Target, a DinB family protein from a candidate division NC10 bacterium: MTDPARIQRDMKGTASYLGQVRRQGALRVQAATPALLKRAIAGLGRAALTRRPALGKWSLQEIVCHLADVEVVTGWRYRMILAQSGSPLTAFDQDRWASETNYRRQDPKVALETFAALRRRHLALIRQTPRTAWSRFGIHQERGRVTFRDLVEWEAAHDLNHLAQVTRLRRLLASSRRTRKR

Starting binder, a 125-residue nanobody: QVQLVESGGGSVQAGGSLRLSCAASGSTSSIFALGWFRQAPGKEREGVAALFKKTGYTYYADSVKGRFTVSLDNAKNTVYLQMNSLKPEDTALYYCAADGIGFSGRLSVNNYQYWGQGTQVTVSA

Co-folded model of the target and the binder:
């Protein structure tokens, strides 16, 4: 007889990044991300950091810049939600930010430092936030109602998505080095 | 896991129309947005249209506004792209994509996690 709990566990084994966040803990994921990014870019020269794996896909440098800018946006949203529940949450164009602020020409070390510093401050903010405030929300044009809880979990899922992208890029870079050295 | 299968591609004369379909299966309750992307030979993959499931909000690349319409049949988990007034520059491999994080940007290739195999659209002058 098929065990319903086992069926549910098998389906959860293919779960989204949000499913992984809920199993691992959003704060644990968010706290680990800066060190993982630092390791991923450590010792890489400009050519490796700026190499795009395909047309239209971001390099390691662009991903780090993107995460730093998302952390700025998310930090603003945390404060808007906590200070004034029901606040509008402005959408932004991630690709236009990347191109118009020239991520390819930015300093990835500065971007990583920015991300790490803001993330430390945001983790402290989240930890001190009373549970009764976690249902406060903002209104996002594309997403609708977004609670503080949603934002904390979604930021962690966003980390996991880009960490996976970083891991795939590192594998491609390692493969190219072996071919080039021959 | 989410699987996406595109269909409806083909060849048409300039000024013609095509309707693309993308059937989503698997963990579809975790999908926050569905998008259409395209890639012409030697060009970057670019966003064409996106639809956000919860709100029904849509977003279009400037090059297709007024000509293309994205829509969703929630019951079938199928997103459509109606392409009217087709031009030769619309010739490309068209991909369906899904955002399973809920934080992904509108037409950002870098923030969509699930991708179909693509369906070819060819528009003759």
């Amino acid at each position: 007889m098929t065990d319903p709990a086992r069926i549910q566990r098998d389906m959860k084994g293919t779960a989204s990044y949000l499913g992984q966040v809920r199993r691992q803990g959003a704060l644990r994921v968010q706290a680990a991300t800066p060190a993982l990014l630092k390791r991923a870019i450590a010792g890489l020269g400009r050519a490796a950091l700026t190499r795009r794996p395909a047309l239209g896909k971001w390099s390691l440098q662009e991903i780090v810049c993107h995460l730093a800018d998302v952390e700025v946006v998310t930090g603003w949203r945390y404060r808007m939600i906590l200070a004034q529940s029901g606040s509008p949450l402005t959408a932004f164009d991630q690709d236009r930010w990347a191109s118009e602020t020239n991520y390819r020409r930015q300093d990835p070390k500065v971007a990583l430092e920015t991300f790490a510093a803001l993330r430390r401050r945001h983790l402290a903010l989240i930890r001190q936030t009373p549970r009764t405030a976690w249902s406060r929300f903002g209104i996002h044009q594309e997403r609708g109602r977004v609670t503080f809880r949603d934002l904390v979990e979604w930021e962690a899922a966003h980390d996991l998505n880009h960490l996976a992208q970083v891991t795939r890029l590192r594998r491609l870079l390692a493969s190219s080095r072996r071919t080039r050295k021959r | 896991q989410v699987q996406l299968v595109e269909s409806g591609g083909g060849s048409v004369q300039a000024g013609g129309s095509l309707r693309l379909s993308c059937a989503a299966s698997g963990s579809t309750s975790s999908i926050f947005a569905l998008g259409w992307f395209r890639q012409a030979p030697g060009k970057e993959r670019e966003g064409v249209a996106a639809l956000f499931k919860k709100t029904g909000y849509t977003y279009y690349a400037d090059s297709v506004k007024g000509r293309f319409t994205v829509s969703l049949d929630n019951a079938k988990n199928t997103v459509y792209l109606q392409m009217n007034s087709l031009k030769p520059e619309d010739t490309a491999l068209y991909y369906c994509a899904a955002d399973g994080i809920g934080f992904s940007g509108r037409l950002s290739v870098n923030n969509y996690q699930y991708w179909g195999q693509g369906t070819q659209v060819t528009v003759s002058a």

Residues were numbered sequentially along each chain, without an antibody numbering scheme. In the starting model, the binder's CDR3 lay against target helices bearing Val70, Gln94, His158 and Asn161, while CDR2 met the target's Gln141–Arg143 stretch. CDR1 touched target Leu18 and Trp154, and framework Glu44 rested on the target loop at Leu55 and Gly56.

All structures were computed, and every effect came from comparing predicted interfaces, not from measurement. Each mutant was built on the best design so far, called the reference, and compared with it.

## Mutant 1: Ser30Tyr/Leu107Ile

Binder Ser30 in CDR1 grazed target Ser16, and Leu107 in CDR3 grazed target Asp95. The predicted outcome was no change in affinity. Tyr30 packed on target Leu18, while Ile107 stayed at the fringe of Asp95. Both positions seemed peripheral, and neither substitution was kept.

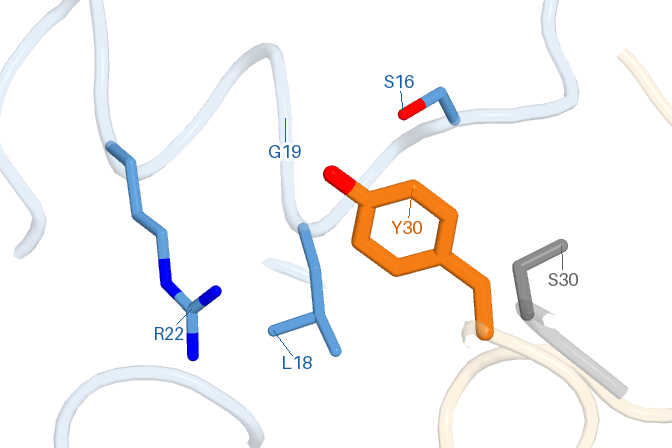
Ser30Tyr near target Ser16 and Leu18, with the old side chain gray, the new one orange and target residues blue. These views use one predicted model apiece and draw its polar contacts as dashes; the text goes by what most predictions agree on, which may be fewer bonds.

## Mutant 2: Thr55Gln/Gly102Tyr

Binder Thr55 in CDR2 hydrogen-bonded to the backbone of target Glu142 and packed on Glu142 and Arg143. The backbone of CDR3 Gly102 bonded to that same arginine. According to the prediction, the pair made the binder worse at holding the target, and it was dropped.

Gln55 extended to target Gly144 and Tyr102 packed on Arg143 and Trp154, but both hydrogen bonds disappeared, as did binder Phe32's contact with target Leu18. The added packing may not have repaid those losses, though neither substitution could be blamed individually.

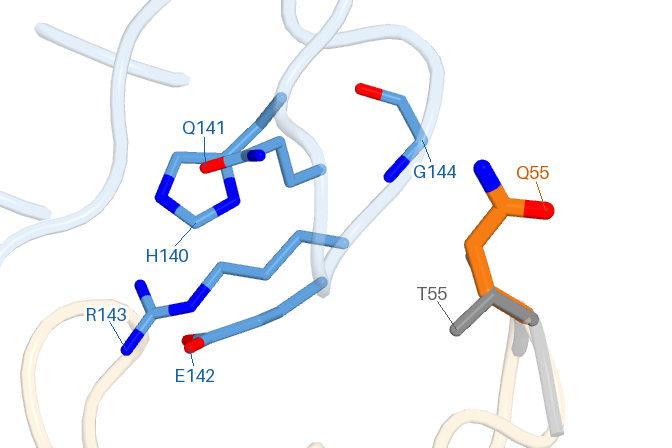
Thr55Gln beside target Glu142, Arg143 and Gly144.

## Mutant 3: Asn110His

Binder Asn110 in CDR3 packed on target Trp58 and hydrogen-bonded to its backbone and to Gln165. The Asn110His variant looked, in the model, like neither a better nor a worse binder than the reference. His110 packed on target Lys57 and Trp58, and its backbone bonded to Asn161. This looked like an even exchange, and asparagine stayed.

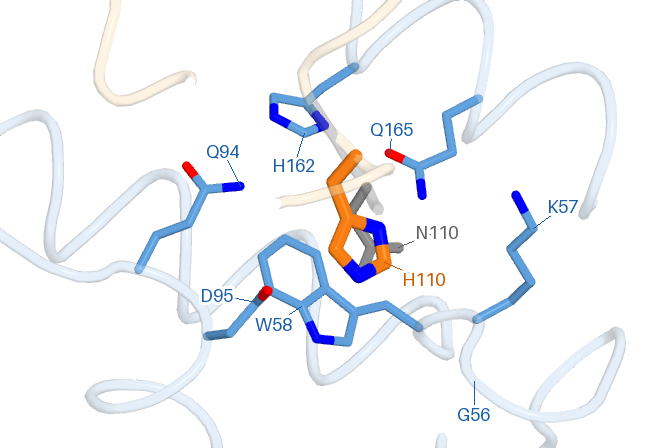
Asn110His among target Lys57, Trp58 and Gln165.

## Mutant 4: Phe32His

Binder Phe32 in CDR1 packed on target Leu18 and Trp154. With histidine there, predicted affinity was neither raised nor lowered. The smaller, more polar ring still met Trp154 but left Leu18, suggesting that the leucine contact contributed little. The reference was unchanged.

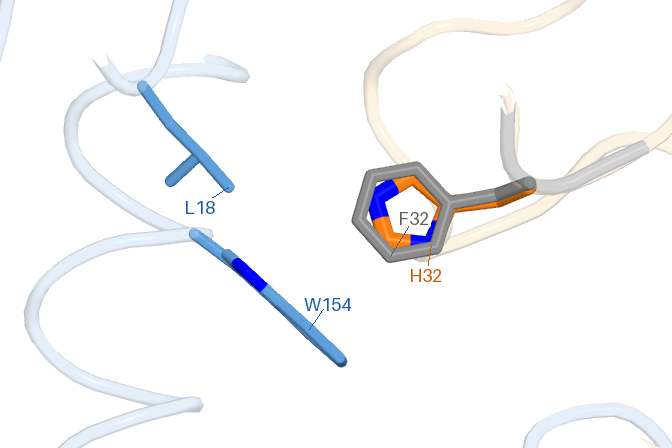
Phe32His with target Leu18 and Trp154.

## Mutant 5: Tyr57Ile

Binder Tyr57 in CDR2 lay against target Gln141 and Glu142. Modelled binding was preserved under Tyr57Ile. The shorter isoleucine only brushed those residues, so the ring's packing appeared dispensable. The substitution was not carried forward.

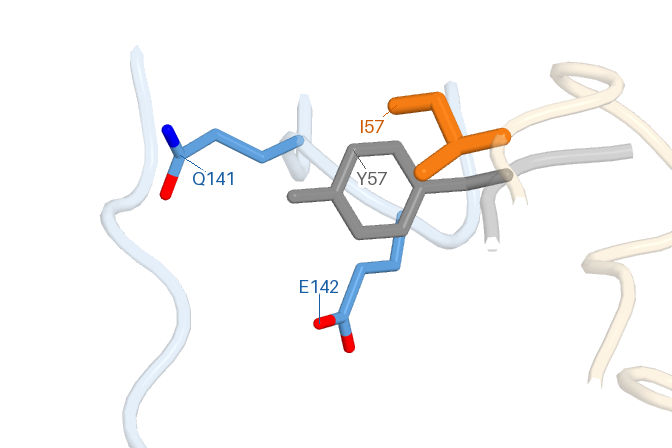
Tyr57Ile next to target Gln141 and Glu142.

## Mutant 6: Gly105Glu

Binder Gly105 in CDR3 had no persistent contact with the target. The predicted outcome was a gain of affinity, and this mutant became the reference.

Glu105 formed a salt bridge with target Arg77, hydrogen-bonded to His140 and the Phe92 backbone, and packed on Ala91, Phe92 and His140. A carboxylate suited this group of positive charge and hydrogen-bond donors, apparently enough to offset the nearby negative charge of target Glu142. The pose also shifted: binder Arg106 gained packing on target Ala91 and Phe92, while Phe32 left target Leu18 and Trp154.

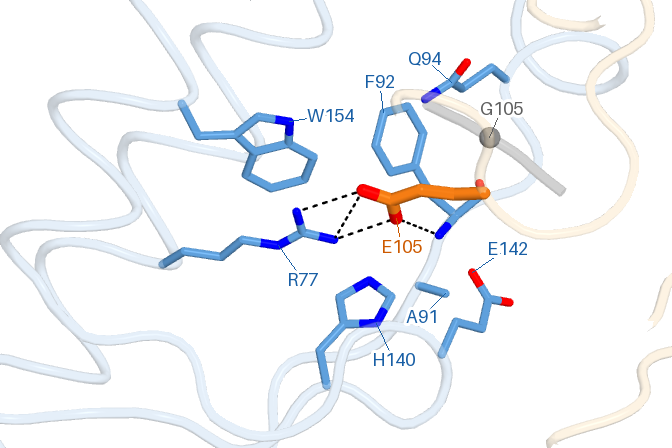
Gly105Glu among target Arg77, Ala91, Phe92, His140 and Glu142.

## Mutant 7: Glu105Asp/Ser108Lys

Binder Glu105 held target Arg77, Phe92 and His140, while Ser108, also in CDR3, now hydrogen-bonded to target Gln94. According to the prediction, the double mutant was worse at holding the target, so the reference stood.

Asp105 kept the salt bridge and hydrogen bonds but no longer packed on His140. Lys108 traded Gln94 for a salt bridge with target Asp95, and binder Phe103 lost its backbone bond to Gln94. Either the shorter acid or the bulkier lysine could have disturbed the loop's fit.

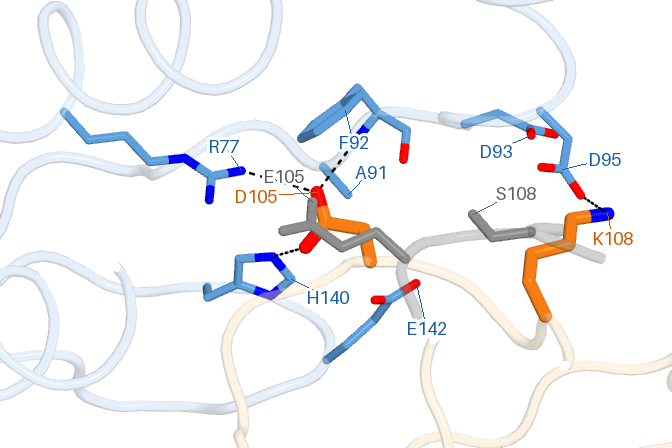
Glu105Asp/Ser108Lys with target Arg77, Phe92, Asp95 and His140.

## Mutant 8: Arg106Lys

Binder Arg106 in CDR3 packed along target Ala91, Phe92 and Asp93, and its backbone bonded to Glu142. The Arg106Lys variant was predicted to bind about as well as the reference. Lysine reproduced all these contacts, suggesting that another long, positive side chain was sufficient. Arginine was retained.

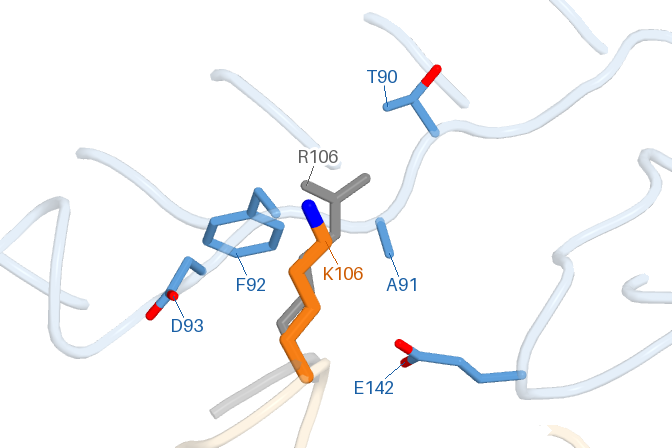
Arg106Lys alongside target Ala91, Phe92, Asp93 and Glu142.

## Mutant 9: Phe103Leu

Binder Phe103 in CDR3 packed on target Trp154, Ala157, His158 and Asn161, with a backbone bond to Gln94. Leucine neither raised nor lowered the computed affinity and was not adopted. It kept the backbone bond and the packing on His158 and Asn161, so a smaller hydrophobic side chain seemed adequate in this reference.

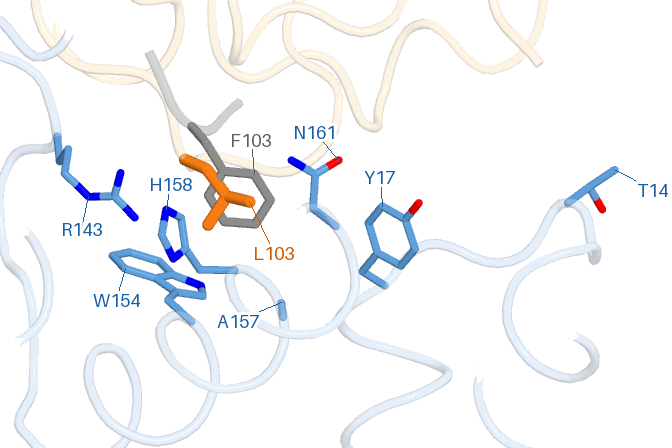
Phe103Leu against target Trp154, Ala157, His158 and Asn161.

## Mutant 10: Gly102Gln/Asn110Met

The backbone of binder Gly102 bonded to target Arg143. Binder Asn110 packed on target Trp58 and bonded to the Gly56 and Trp58 backbones. Predicted binding was impaired under the paired substitutions, which were discarded.

Gln102 kept the Arg143 bond, whereas Met110 packed on target Lys57 and Trp58 without hydrogen bonding. Binder Phe103 and Val109 also lost their backbone bonds to target Gln94 and Asp95. Histidine at 110 had been tolerated without the Trp58 bond, so this wider loosening may have mattered more. The share of each substitution remained unknown.

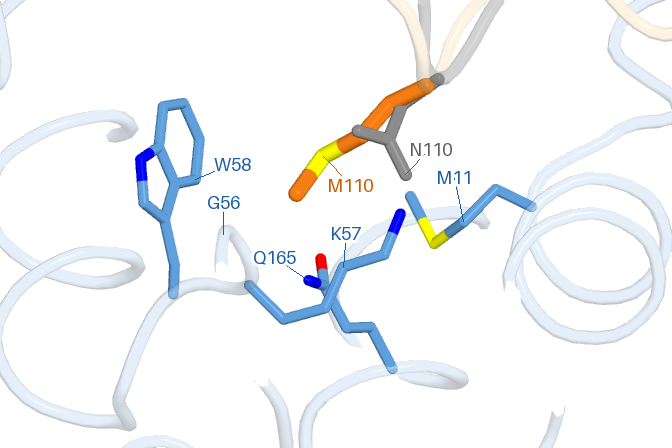
Asn110Met near target Gly56, Lys57 and Trp58, with the old binder laid onto the new pose.

## Mutant 11: Tyr57Lys

Binder Tyr57 now hydrogen-bonded to target Gln141, besides packing on it and Glu142. The predicted outcome was no change in affinity. Lys57 of the binder packed on Glu142 without forming a salt bridge, while Arg106 picked up bonds to both target residues. The position again appeared tolerant, and tyrosine stayed.

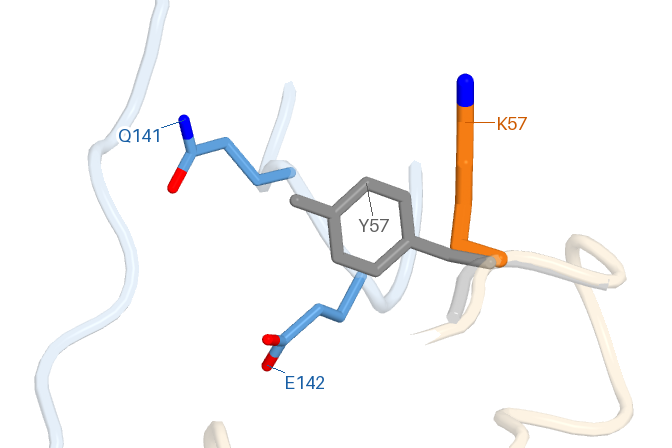
Tyr57Lys beside target Gln141 and Glu142.

## Mutant 12: Gly102Asn/Asn111Glu

Binder Gly102 made its backbone bond to target Arg143, and Asn111 in CDR3 hydrogen-bonded to target Gln94. According to the prediction, the pair made the binder better at holding the target. Both substitutions entered the reference.

Glu111 hydrogen-bonded to target His66, His158 and His162 while packing on Gln94. Asn102 gave up the Arg143 bond and packed on target Trp154, and binder Phe103 gained contact with target Val70. A longer side chain bringing a carboxylate into the histidine cluster was a plausible explanation, but neither substitution was tested alone.

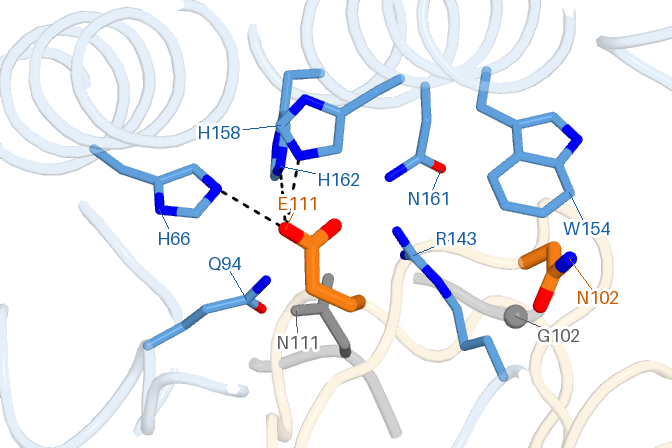
Gly102Asn/Asn111Glu with target His66, Gln94, Trp154, His158 and His162.

## Mutant 13: Phe103Pro

Binder Phe103 now packed on target Val70, Trp154, Glu155 and His158, still with its backbone bond to Gln94. The Phe103Pro variant looked like a worse binder than the reference in the model and was set aside.

Pro103 lost all those contacts and only skimmed target Arg143. Unlike leucine, proline has little reach, lacks a backbone NH and restricts the loop's shape, any of which could have contributed.

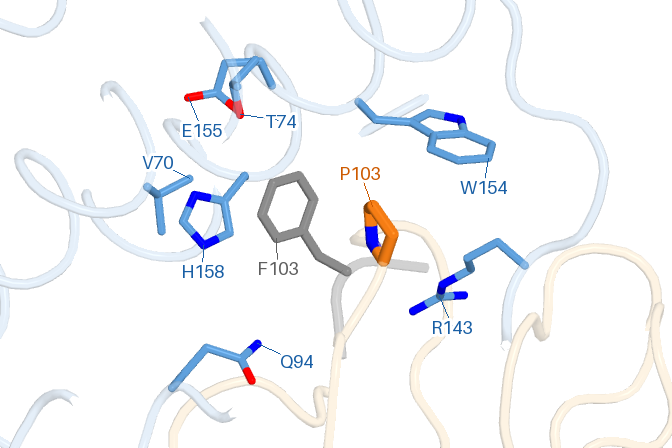
Phe103Pro near target Val70, Arg143, Trp154 and His158.

## Mutant 14: Phe52Tyr/Asn102Leu

Binder Phe52 in CDR2 packed on target Glu142, and Asn102 packed on target Trp154. Relative to the reference, the pair lowered predicted affinity, and neither substitution was kept.

Both new residues preserved that packing, and the backbones of binder residues 102–104 gained bonds to target Arg143. Binder Ile101 lost contact with target Tyr17, but overall the contacts did not explain the decline.

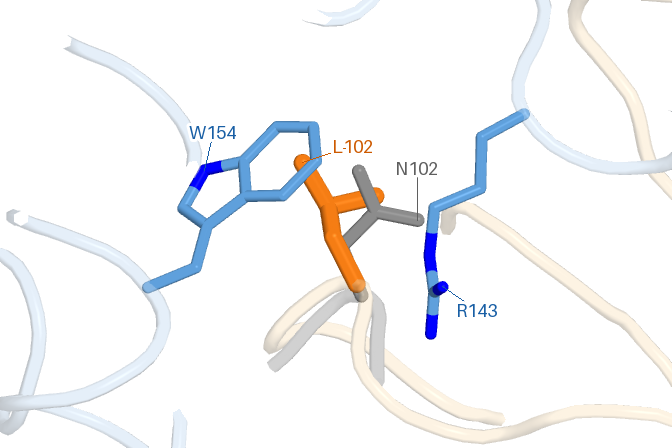
Asn102Leu with target Arg143 and Trp154.

## Mutant 15: Asn110Gln

In this reference, binder Asn110 packed on target Trp58 and hydrogen-bonded to Gln165. Computed binding was preserved under Asn110Gln. The longer amide stayed on Trp58 and bonded to the target Gly56 backbone instead. As with histidine, one polar partner seemed able to replace another, and the reference stood.

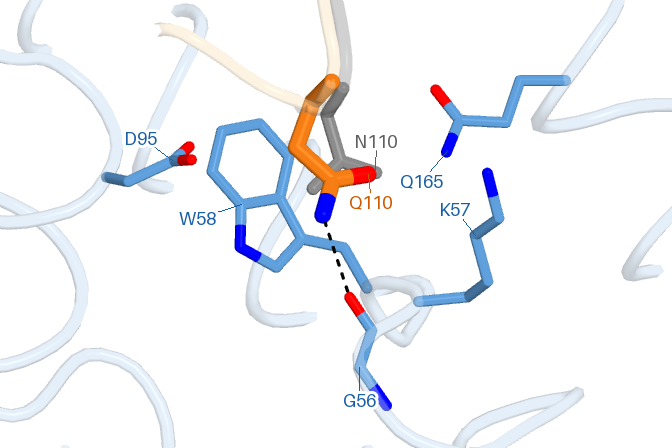
Asn110Gln among target Gly56, Trp58 and Gln165.

## Mutant 16: Thr55Leu/Glu105Lys

Binder Thr55 bonded to the target Glu142 backbone. Binder Glu105 formed salt bridges with target Arg77 and Arg143 and hydrogen bonds with Phe92 and His140. The predicted outcome was a large loss of affinity, and the pair was rejected.

The new leucine packed along target Glu142–Gly144 but lost the hydrogen bond. Lys105 abandoned the glutamate's whole network, making only glancing contact with target Gln94 and Arg143. Placing a positive charge near the arginines was probably the main cost, given the earlier gain from Gly105Glu alone, although Thr55Leu may have added to it.

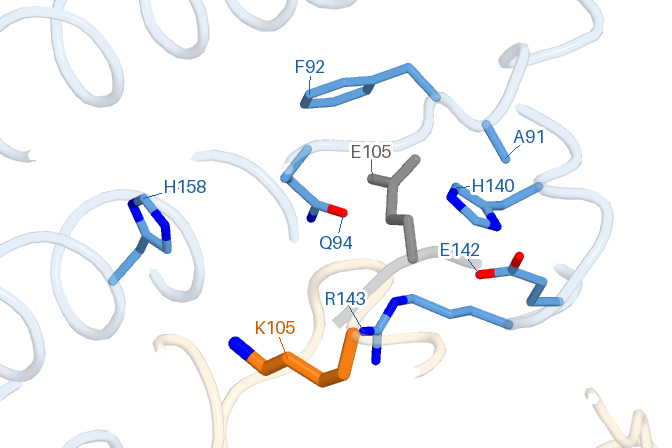
Glu105Lys near target Phe92, Gln94, His140 and Arg143.

## Mutant 17: Ile101Gln

Binder Ile101 in CDR3 packed on target Tyr17, His158 and Asn161. According to the prediction, glutamine left the binder no better or worse at holding the target. Gln101 withdrew from His158 and Asn161 but stayed on Tyr17 and bonded to its backbone. Polar contact may have compensated for lost packing, and isoleucine was retained.

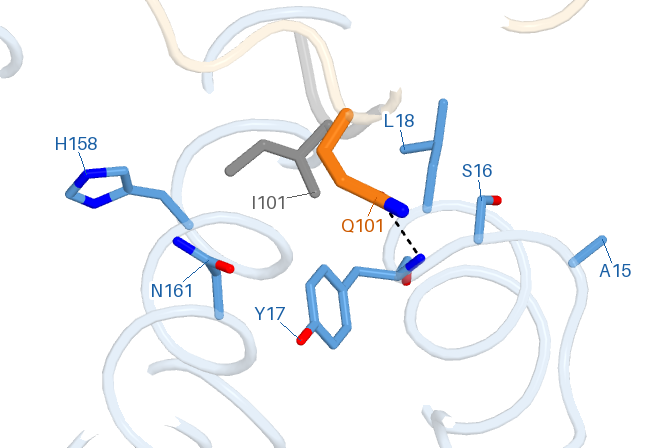
Ile101Gln with target Tyr17, His158 and Asn161.

## Mutant 18: Asp99Gln

Binder Asp99 in CDR3 made no lasting contact with the target. The Asp99Gln variant looked like a better binder in the model and became the reference.

Gln99 made no lasting contact either. Elsewhere, binder Phe32 and Ile101 gained packing on target Trp154, and the Phe103 backbone bond moved from target Gln94 to Arg143, while Glu105 lost its salt bridge to Arg143. Removing the charge may have let CDR3 settle differently, but no direct contact accounted for the gain.

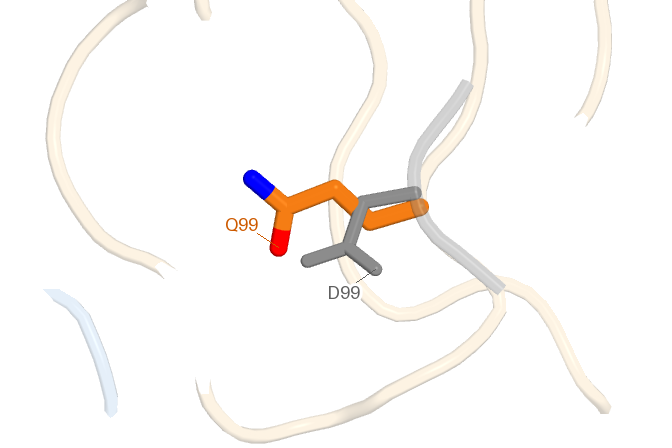
Asp99Gln, with no target residue close enough to be drawn.

## The resulting design

The best design carried Asp99Gln/Gly102Asn/Gly105Glu/Asn111Glu, all in CDR3. It was predicted to bind far better than the starting nanobody, and its interface was modelled with confidence.

Final sequence: QVQLVESGGGSVQAGGSLRLSCAASGSTSSIFALGWFRQAPGKEREGVAALFKKTGYTYYADSVKGRFTVSLDNAKNTVYLQMNSLKPEDTALYYCAAQGINFSERLSVNEYQYWGQGTQVTVSA

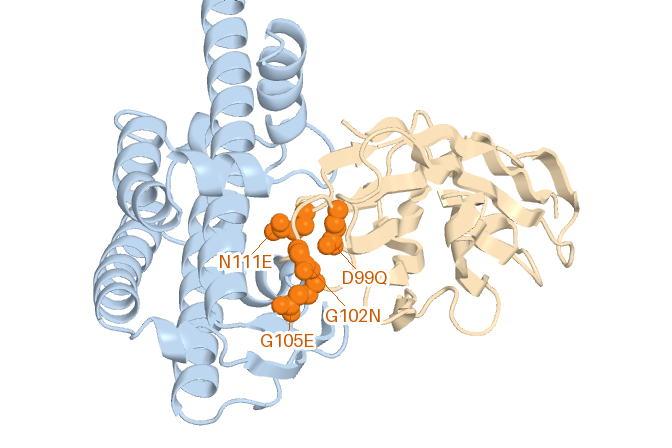
The whole final complex, with the target pale blue, the binder pale orange and side chains that differ from the start as orange spheres.

## What the target wanted

The predictions favored an interface carried by CDR3. The clearest preference was for glutamate at binder position 105, facing target Arg77, His140 and the Phe92 backbone. Glutamate at 111, reaching target His66, His158 and His162, was favored together with asparagine at 102. Position 103 suited a hydrophobic side chain, phenylalanine or leucine, able to pack against target His158. Neutral glutamine was preferred to aspartate at 99, apparently for indirect reasons.

Binder positions 30, 32, 57, 101, 106, 107 and 110 tolerated alternatives without predicted benefit, although only positive residues were tried at 106 and only polar ones held level at 110.

The predictions argued against proline at 103 and, most strongly, against the mutant with lysine at 105. Replacing Thr55, putting tyrosine, glutamine or leucine at 102, and introducing Tyr52, Asp105, Lys108 or Met110 each occurred only in unfavorable pairs, so those warnings remained tentative. Extra packing or a new salt bridge did not by itself ensure a predicted gain, particularly when existing hydrogen bonds were lost.